Student: What is the starting design, and how does it sit on its target?

Tutor: It is a nanobody against a STAS-like domain-containing protein from Alteromonadales, possibly a single domain of it. All structures and binding effects here are model predictions, untested by any assay.

Target: MSEGIMEYKINLAKDFSEFPFGRYKDTDGEFTGEAFREDHLRPILIKIKSEDTLLIDLADVAIGIGSSFLNESFAGAVKKGYIDKESFLKILKIKCDDDLYEKEIKEYIIDATMNKNARS

Starting nanobody, numbered sequentially: QVQLVESGGALVQPGGSLRLSCAASGFTLKRGVLRWYRQAPGKEREWVAGMIASEGTASYEDSVKGRFTISRDDARNTVYLQMNSLKPEDTAVYYCNVLRGGSYWGQGTQVTVSS

Predicted starting complex, target first:
Amino acid sequence: MSEGIMEYKINLAKDFSEFPFGRYKDTDGEFTGEAFREDHLRPILIKIKSEDTLLIDLADVAIGIGSSFLNESFAGAVKKGYIDKESFLKILKIKCDDDLYEKEIKEYIIDATMNKNARS
Amino acid sequence: QVQLVESGGALVQPGGSLRLSCAASGFTLKRGVLRWYRQAPGKEREWVAGMIASEGTASYEDSVKGRFTISRDDARNTVYLQMNSLKPEDTAVYYCNVLRGGSYWGQGTQVTVSS
């Protein structure tokens, strides 16, 4: 089952926005956590295997990345049922100058619970 | 114990149709990501179609869009892949996969499209 291992990559600044901000498209502008989740994360998460990786490169973002953005994008993916938290923690890699964002993102994923349109 | 069992693979003529089934036991298919992959001789396994169980939303590889349809029968705990307008390049072993707290694979079912 190791054939066809993929390494997916997203550079937040280059592929989405140098100035990601806020949570929801309808209240916080264009480059929100909801927008990143729906337009960049979701298409990869629907096909990513447990042996693949998804590298999120945060190094080029011009300003600090807010907690609302990180929570809505990454924890939001778990809450919407796009990926379970165990699988997400296994495949997700964060590239940044320090590991504070990585720790914050992983804490949001761990604390997430699937809601709304998801039934078990 | 979790199991996925594929069935429905066959030899068919180009232009033909097949429906593959993947019966799940040990968990429900109401959560997770439901997928079909395929592996042709000498090639890497590739993603074909997927469905986010909580939404029922389907997505497809470009080469199969309009020809293949992923669907789910909750009562039978089974996921399907309807394959229409089959081409020789669709020849492969087709694998069912579910991502939910881990990755679960079936054993595969052979589809051969040949004149």

The nanobody's Arg35 hydrogen-bonds to the backbone of target Leu45, Ile46 and Ile48, and its framework Tyr37 to that of Lys47. In CDR2, Ile52 rests against target Arg42, Ile46 and Tyr82, while Glu55 forms a salt bridge with Arg42. In CDR3, Leu99 lies against target Ile83 and Ser87, and the Gly101 backbone bonds to target Asp84.

Student: This is our first incumbent, the design to beat, and every edit is to the nanobody. What do p.Val33Ile and p.Leu99Ser do together?

Tutor: They are expected to reduce affinity. Val33 touches target Ile46, and Leu99 touches target Ile83 and Ser87, but the variant has no reliable pose. Isoleucine may crowd one spot, or serine leave the other underfilled.

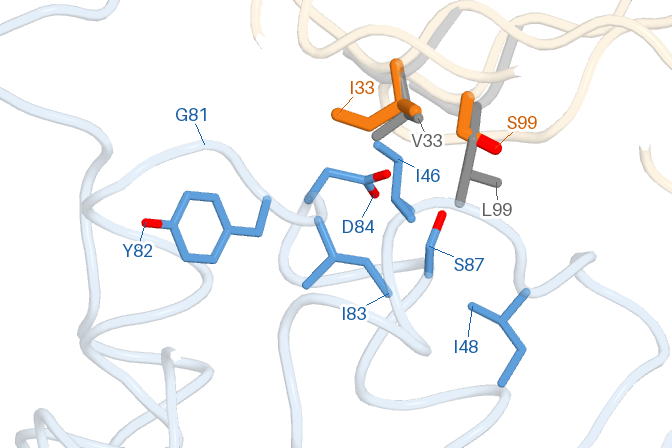
Edits p.Val33Ile and p.Leu99Ser overlaid on the earlier pose near target Ile46, Ile83 and Ser87, with old side chains gray, new ones orange and target residues blue. The close-ups each come from a single predicted structure, whose polar contacts are dashed; the text counts only contacts that most of the models share.

Student: How about p.Arg31Asn with p.Thr57Ser?

Tutor: Predicted affinity increases, and the pair becomes the incumbent. Asn31 keeps arginine's contact with target Met114. Thr57 only grazes target Arg42, whereas Ser57 hydrogen-bonds to it. That bond is a plausible cause, though neither edit is tested alone.

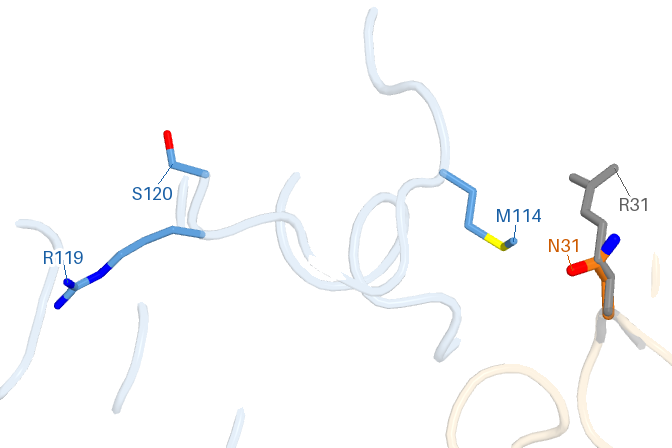
Edit p.Arg31Asn beside target Met114, Arg119 and Ser120.

Student: And p.Gly32Tyr with p.Gly50Pro?

Tutor: These are expected to hurt. Both glycines hardly reach the target, while Tyr32 meets its Asp84 and Pro50 its Ile46. New hydrogen bonds appear elsewhere, but Val33 loses target Ile46 and Tyr37 loses target Lys49. The added bulk may shift the nanobody's seating.

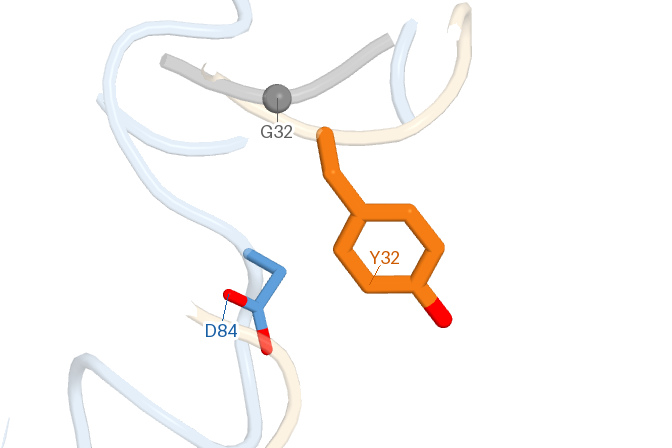
Edit p.Gly32Tyr with target Asp84.

Student: What about p.Gly102Ile and p.Ser103Pro?

Tutor: The pair is computed to be highly unfavorable. Gly102 skims target Asp84 and Ser87, and Ser103 skims target Ser50; afterwards the placement is uncertain. A branched residue followed by proline may restrict how CDR3 bends.

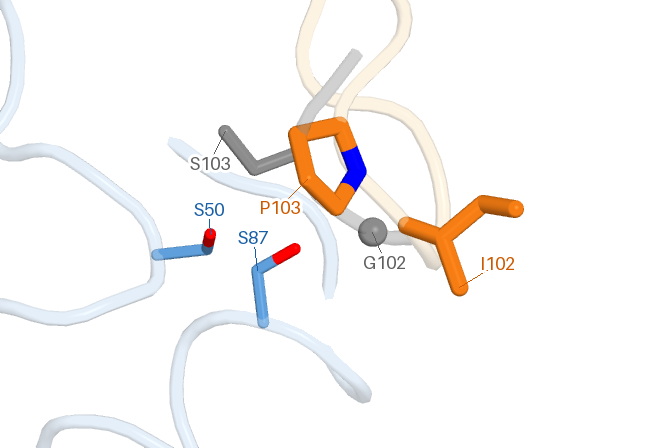
Edits p.Gly102Ile and p.Ser103Pro near target Ser50 and Ser87.

Student: Suppose we combine p.Asn31Arg with p.Leu99Gly?

Tutor: Predicted affinity decreases sharply. Asn31 touches target Met114, and Leu99 now nestles among target Ser50, Ile83 and Ser87. The variant has no dependable pose. Since the starting design accommodates Arg31, losing the leucine side chain is the likelier problem.

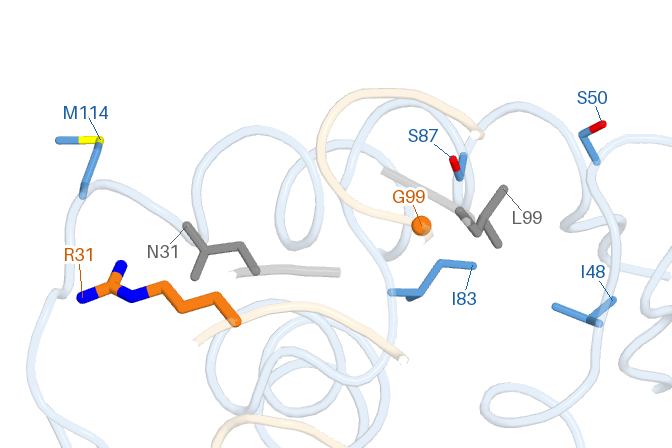
Edits p.Asn31Arg and p.Leu99Gly with target Ser50, Ile83, Ser87 and Met114.

Student: What does p.Leu99Tyr do alone?

Tutor: It is expected to reduce affinity greatly. Leucine's fit against target Ser50, Ile83 and Ser87 gives way to an uncertain pose. Tyrosine's long, flat ring probably suits that space poorly.

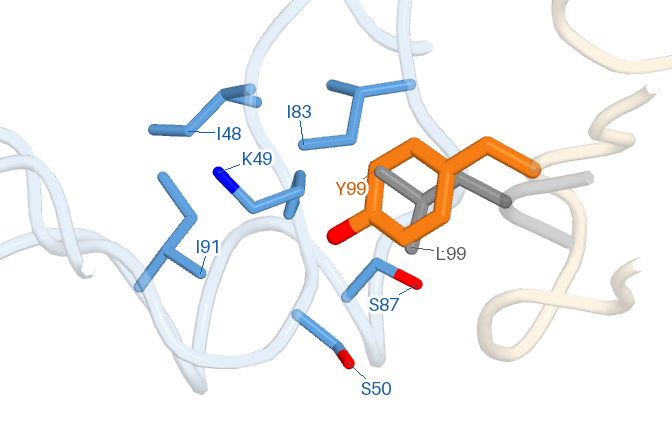
Edit p.Leu99Tyr among target Ile48, Ser50, Ile83, Ser87 and Ile91.

Student: How do p.Gly32Ser and p.Arg35Val fare?

Tutor: They are expected to hurt badly, and no convincing pose emerges. Gly32 only brushes target Gly81, but Arg35 bonds to the backbone of target Leu45, Ile46 and Ile48. Arginine is well suited to engaging exposed carbonyls at a helix end, and valine's side chain cannot hydrogen-bond. That likely matters, though Ser32 may contribute.

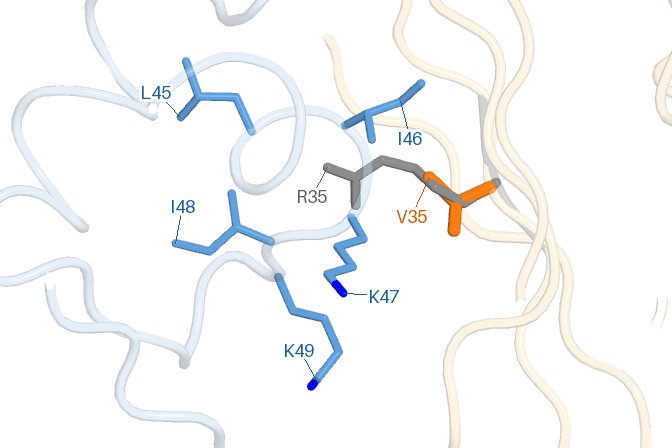
Edit p.Arg35Val overlaid on the earlier pose beside target Leu45, Ile46, Lys47 and Ile48.

Student: And p.Leu99Lys with p.Ser103Asp?

Tutor: Predicted affinity decreases steeply, leaving the pose unresolved. Lysine would bring charge to leucine's spot against target Ile83, and aspartate to serine's spot near target Ser50. Either could be costly to shield from water.

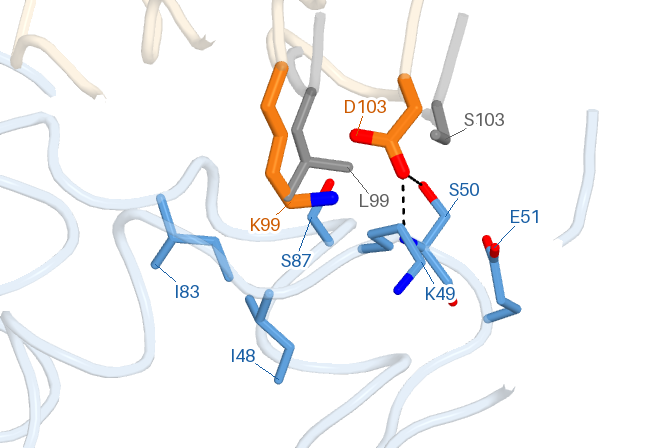
Edits p.Leu99Lys and p.Ser103Asp near target Ser50, Glu51, Ile83 and Ser87.

Student: What happens with p.Gly101Leu and p.Gly102Val?

Tutor: They are computed to be very unfavorable. The Gly101 backbone bonds to target Asp84, with Gly102 lightly touching nearby, whereas the variant cannot be placed with confidence. The turn may need glycine's flexibility or small size.

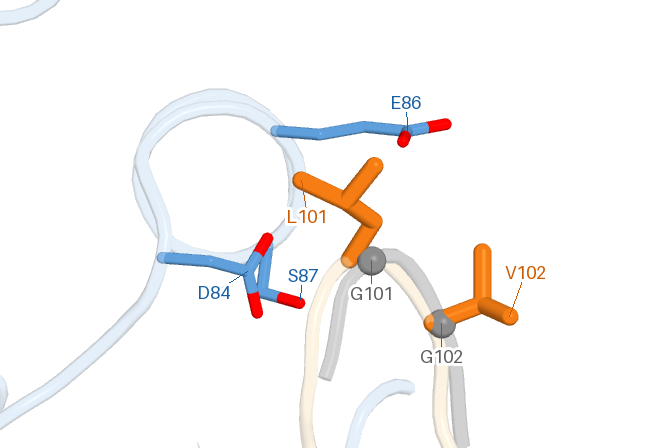
Edits p.Gly101Leu and p.Gly102Val overlaid on the earlier pose by target Asp84, Glu86 and Ser87.

Student: How about p.Ser59Tyr with p.Leu99Thr?

Tutor: These are expected to hurt considerably. Ser59 rests on target Ile46 and Leu99 on target Ile83 and its surroundings, but the new pose is unreliable. Tyrosine could be too large, or threonine too short and polar.

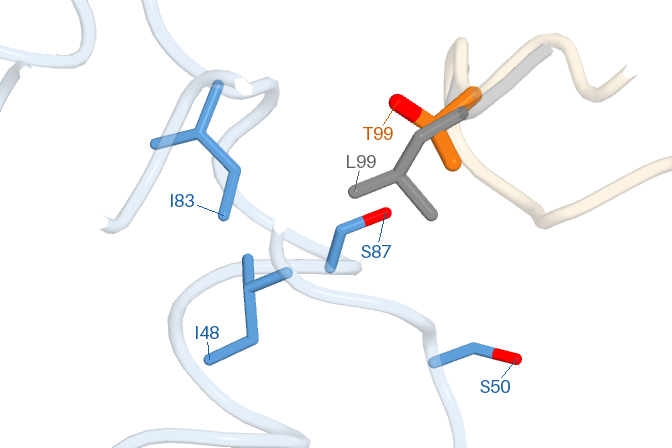
Edit p.Leu99Thr overlaid on the earlier pose near target Ile48, Ser50, Ile83 and Ser87.

Student: And p.Leu99Pro by itself?

Tutor: Predicted affinity decreases greatly, with no trustworthy pose. Proline is nonpolar, but lacks leucine's reach toward target Ile83 and Ser87 and constrains the backbone. The position seems to need leucine's shape as well as its hydrophobicity.

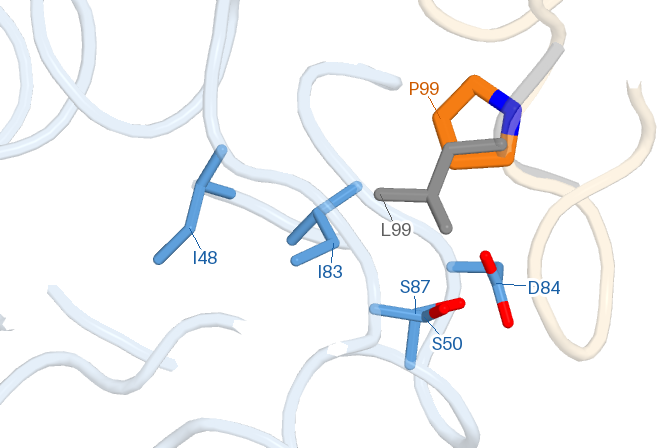
Edit p.Leu99Pro near target Ser50, Ile83, Asp84 and Ser87.

Student: What about p.Gly101Leu without a partner?

Tutor: It is computed to be strongly unfavorable even alone. Glycine's backbone bond to target Asp84 is replaced by an uncertain placement. A large side chain may prevent that close approach.

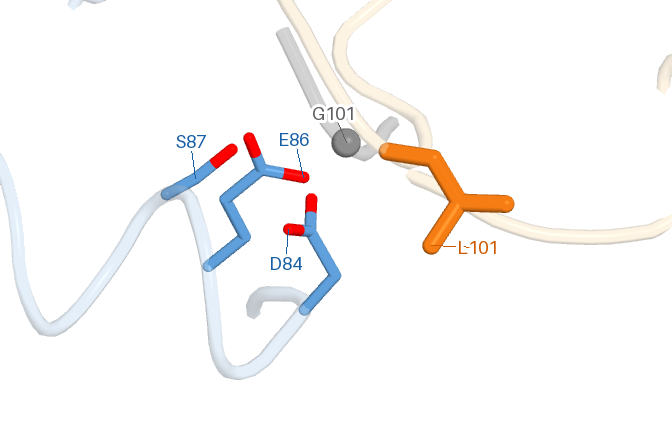
Edit p.Gly101Leu overlaid on the earlier pose beside target Asp84, Glu86 and Ser87.

Student: What do p.Ser54Leu and p.Arg100Lys do?

Tutor: They are expected to enhance affinity, and both join the incumbent. Ser54 bonds to the backbone of target Lys80, whereas Leu54 lies against that residue, perhaps exploiting lysine's hydrocarbon stem. Lys100, like arginine, only grazes target Asp84. Framework contacts with target Ser2 and Gly4 disappear. Leucine's packing may explain the gain, but the edits are not separated.

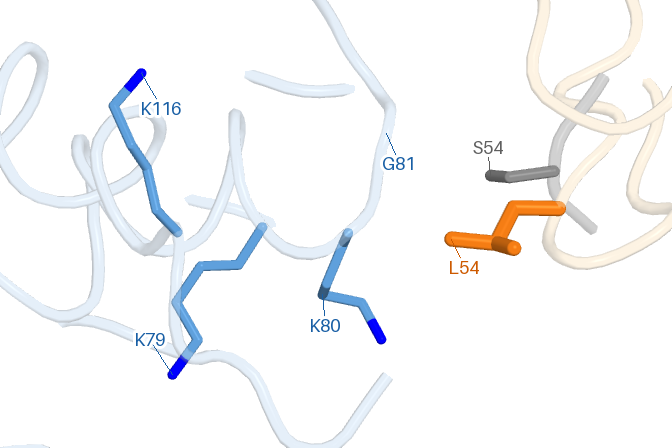
Edit p.Ser54Leu with target Lys79, Lys80, Gly81 and Lys116.

Student: And p.Ser103Thr?

Tutor: This is expected to help, and it carries forward. In the incumbent, Ser103 bonds to the backbone of target Ser50. Thr103 keeps that bond, adds further hydrogen bonding with Ser50, including through its own backbone, and leans on target Lys49. Threonine retains the hydroxyl, while its methyl plausibly adds packing and steadies the loop.

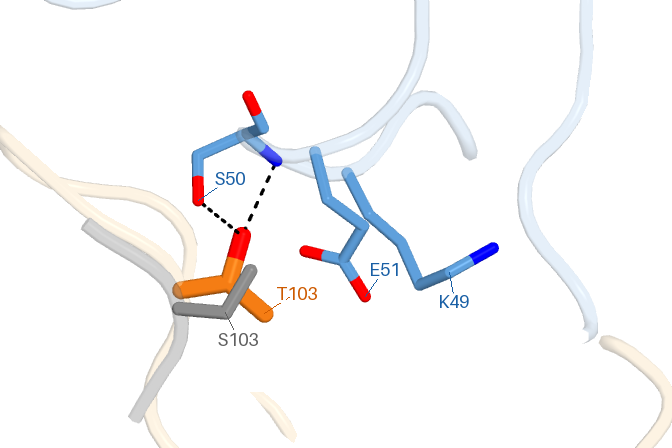
Edit p.Ser103Thr beside target Lys49, Ser50 and Glu51.

Student: How does p.Leu54Asp compare?

Tutor: It is expected to reduce affinity severely. Leu54 now sits against target Gly81 and Lys116, and the aspartate variant has no clear pose. Nearby lysines evidently do not guarantee a useful salt bridge. Since serine and leucine are both accommodated, the charge may be the trouble.

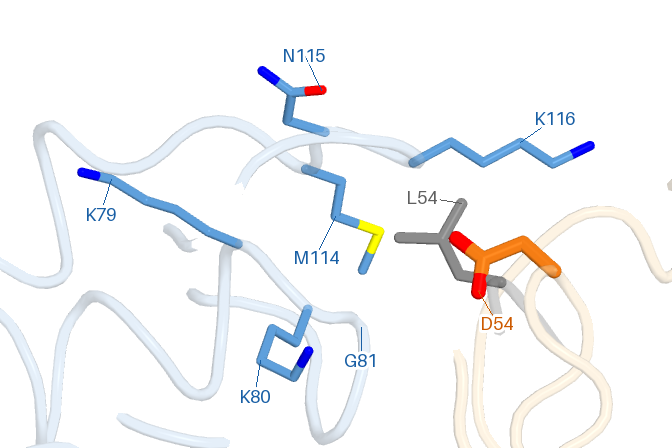
Edit p.Leu54Asp overlaid on the earlier pose near target Lys80, Gly81 and Lys116.

Student: What about p.Leu29Val with p.Asn31Arg?

Tutor: Predicted affinity is essentially unchanged, so the incumbent stays. Neither residue at 29 holds a steady target contact, and Arg31 touches target Met114 as asparagine does. Some contacts elsewhere are exchanged. This suggests that Ser57 mattered more than Asn31 in their shared trial.

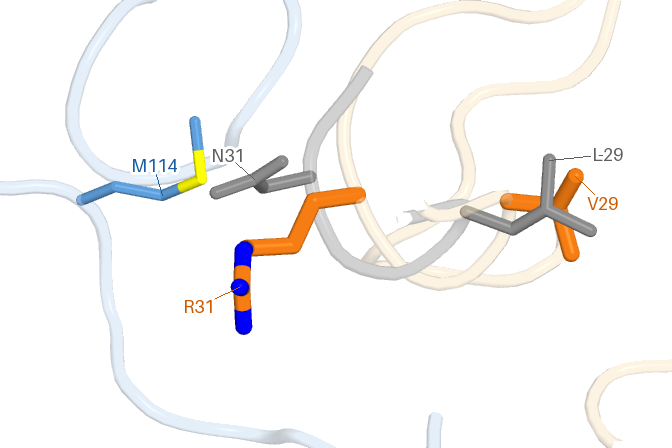
Edits p.Leu29Val and p.Asn31Arg with target Met114.

Student: And p.Gly50Trp with p.Ser57Tyr?

Tutor: The combination is computed to be deeply unfavorable, with no credible pose. Gly50 lies just within reach of target Ile46, and Ser57 bonds to target Arg42. Large aromatic rings may crowd this helix and disrupt that bond.

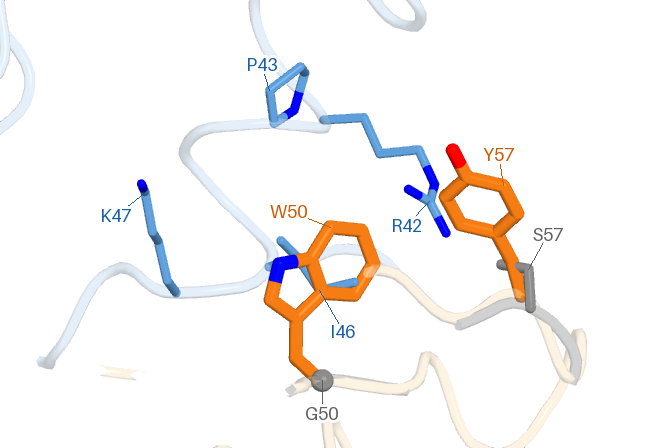
Edits p.Gly50Trp and p.Ser57Tyr overlaid on the earlier pose near target Arg42, Pro43, Ile46 and Lys47.

Student: What do p.Leu29Val and p.Ala58Thr do?

Tutor: They are computed to be about neutral and are not kept. Position 29 again makes no steady contact. Ala58 brushes target Arg42, and Thr58 brushes both Arg42 and Ile46, apparently too lightly to matter.

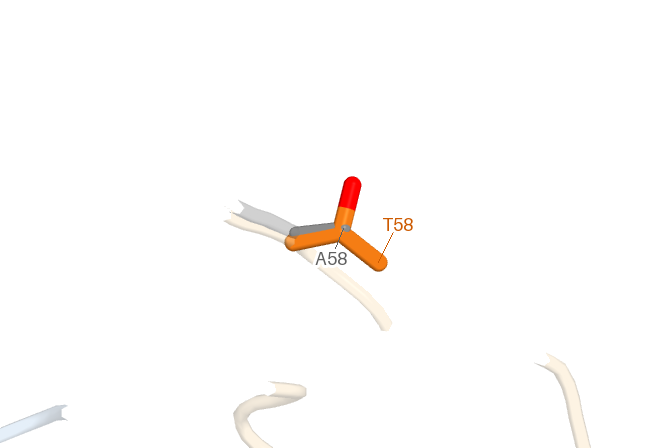
Edit p.Ala58Thr, with no target residue close enough to be drawn.

Student: Which design comes out best overall?

Tutor: The one carrying p.Arg31Asn, p.Ser54Leu, p.Thr57Ser, p.Arg100Lys and p.Ser103Thr. Its predicted affinity is far higher than the starting design's, and its interface is modelled with confidence.

Final nanobody: QVQLVESGGALVQPGGSLRLSCAASGFTLKNGVLRWYRQAPGKEREWVAGMIALEGSASYEDSVKGRFTISRDDARNTVYLQMNSLKPEDTAVYYCNVLKGGTYWGQGTQVTVSS

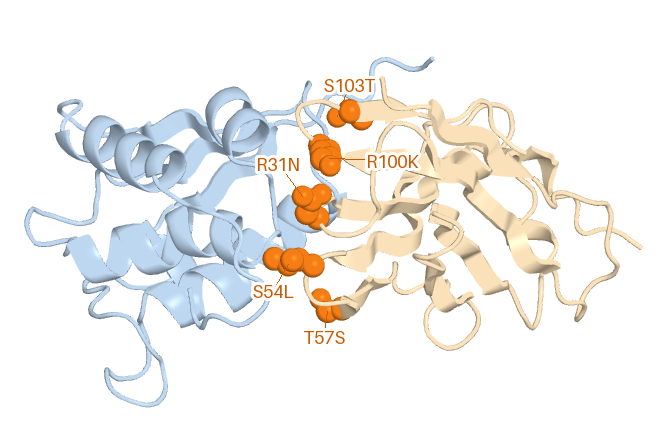
The whole final complex, with the target pale blue, the nanobody pale orange and side chains that differ from the start as orange spheres.

Student: So what does this target want from a binder?

Tutor: The predictions favor leucine at binder position 99, fitted against target Ile83 and Ser87, and glycine at 101, its backbone bonding to target Asp84. At 103 they favor threonine, which combines hydrogen bonding to target Ser50 with packing against Lys49.

Along the target helix bearing Arg42 and Ile46, the favored design uses Arg35 and Tyr37 to bond to backbone, and nonpolar Val33 and Ile52 to cover Ile46. Its Glu55 pairs with target Arg42 and Lys80, while the small hydroxyl side chains of Ser57 and Ser59 bond to Arg42. Uncharged Leu54 rests near target Gly81 and Lys116. These preferences are less certain, since most rest on paired edits or contacts alone.

Binder positions 29, 31 and 58 appear tolerant of the edits tried. The predictions argue against replacing Leu99, adding bulk at 101 or placing aspartate at 54. More tentatively, they discourage removing Arg35, enlarging the glycines at 32, 50 and 102, and putting aromatic rings at 57 or 59, or proline or aspartate at 103.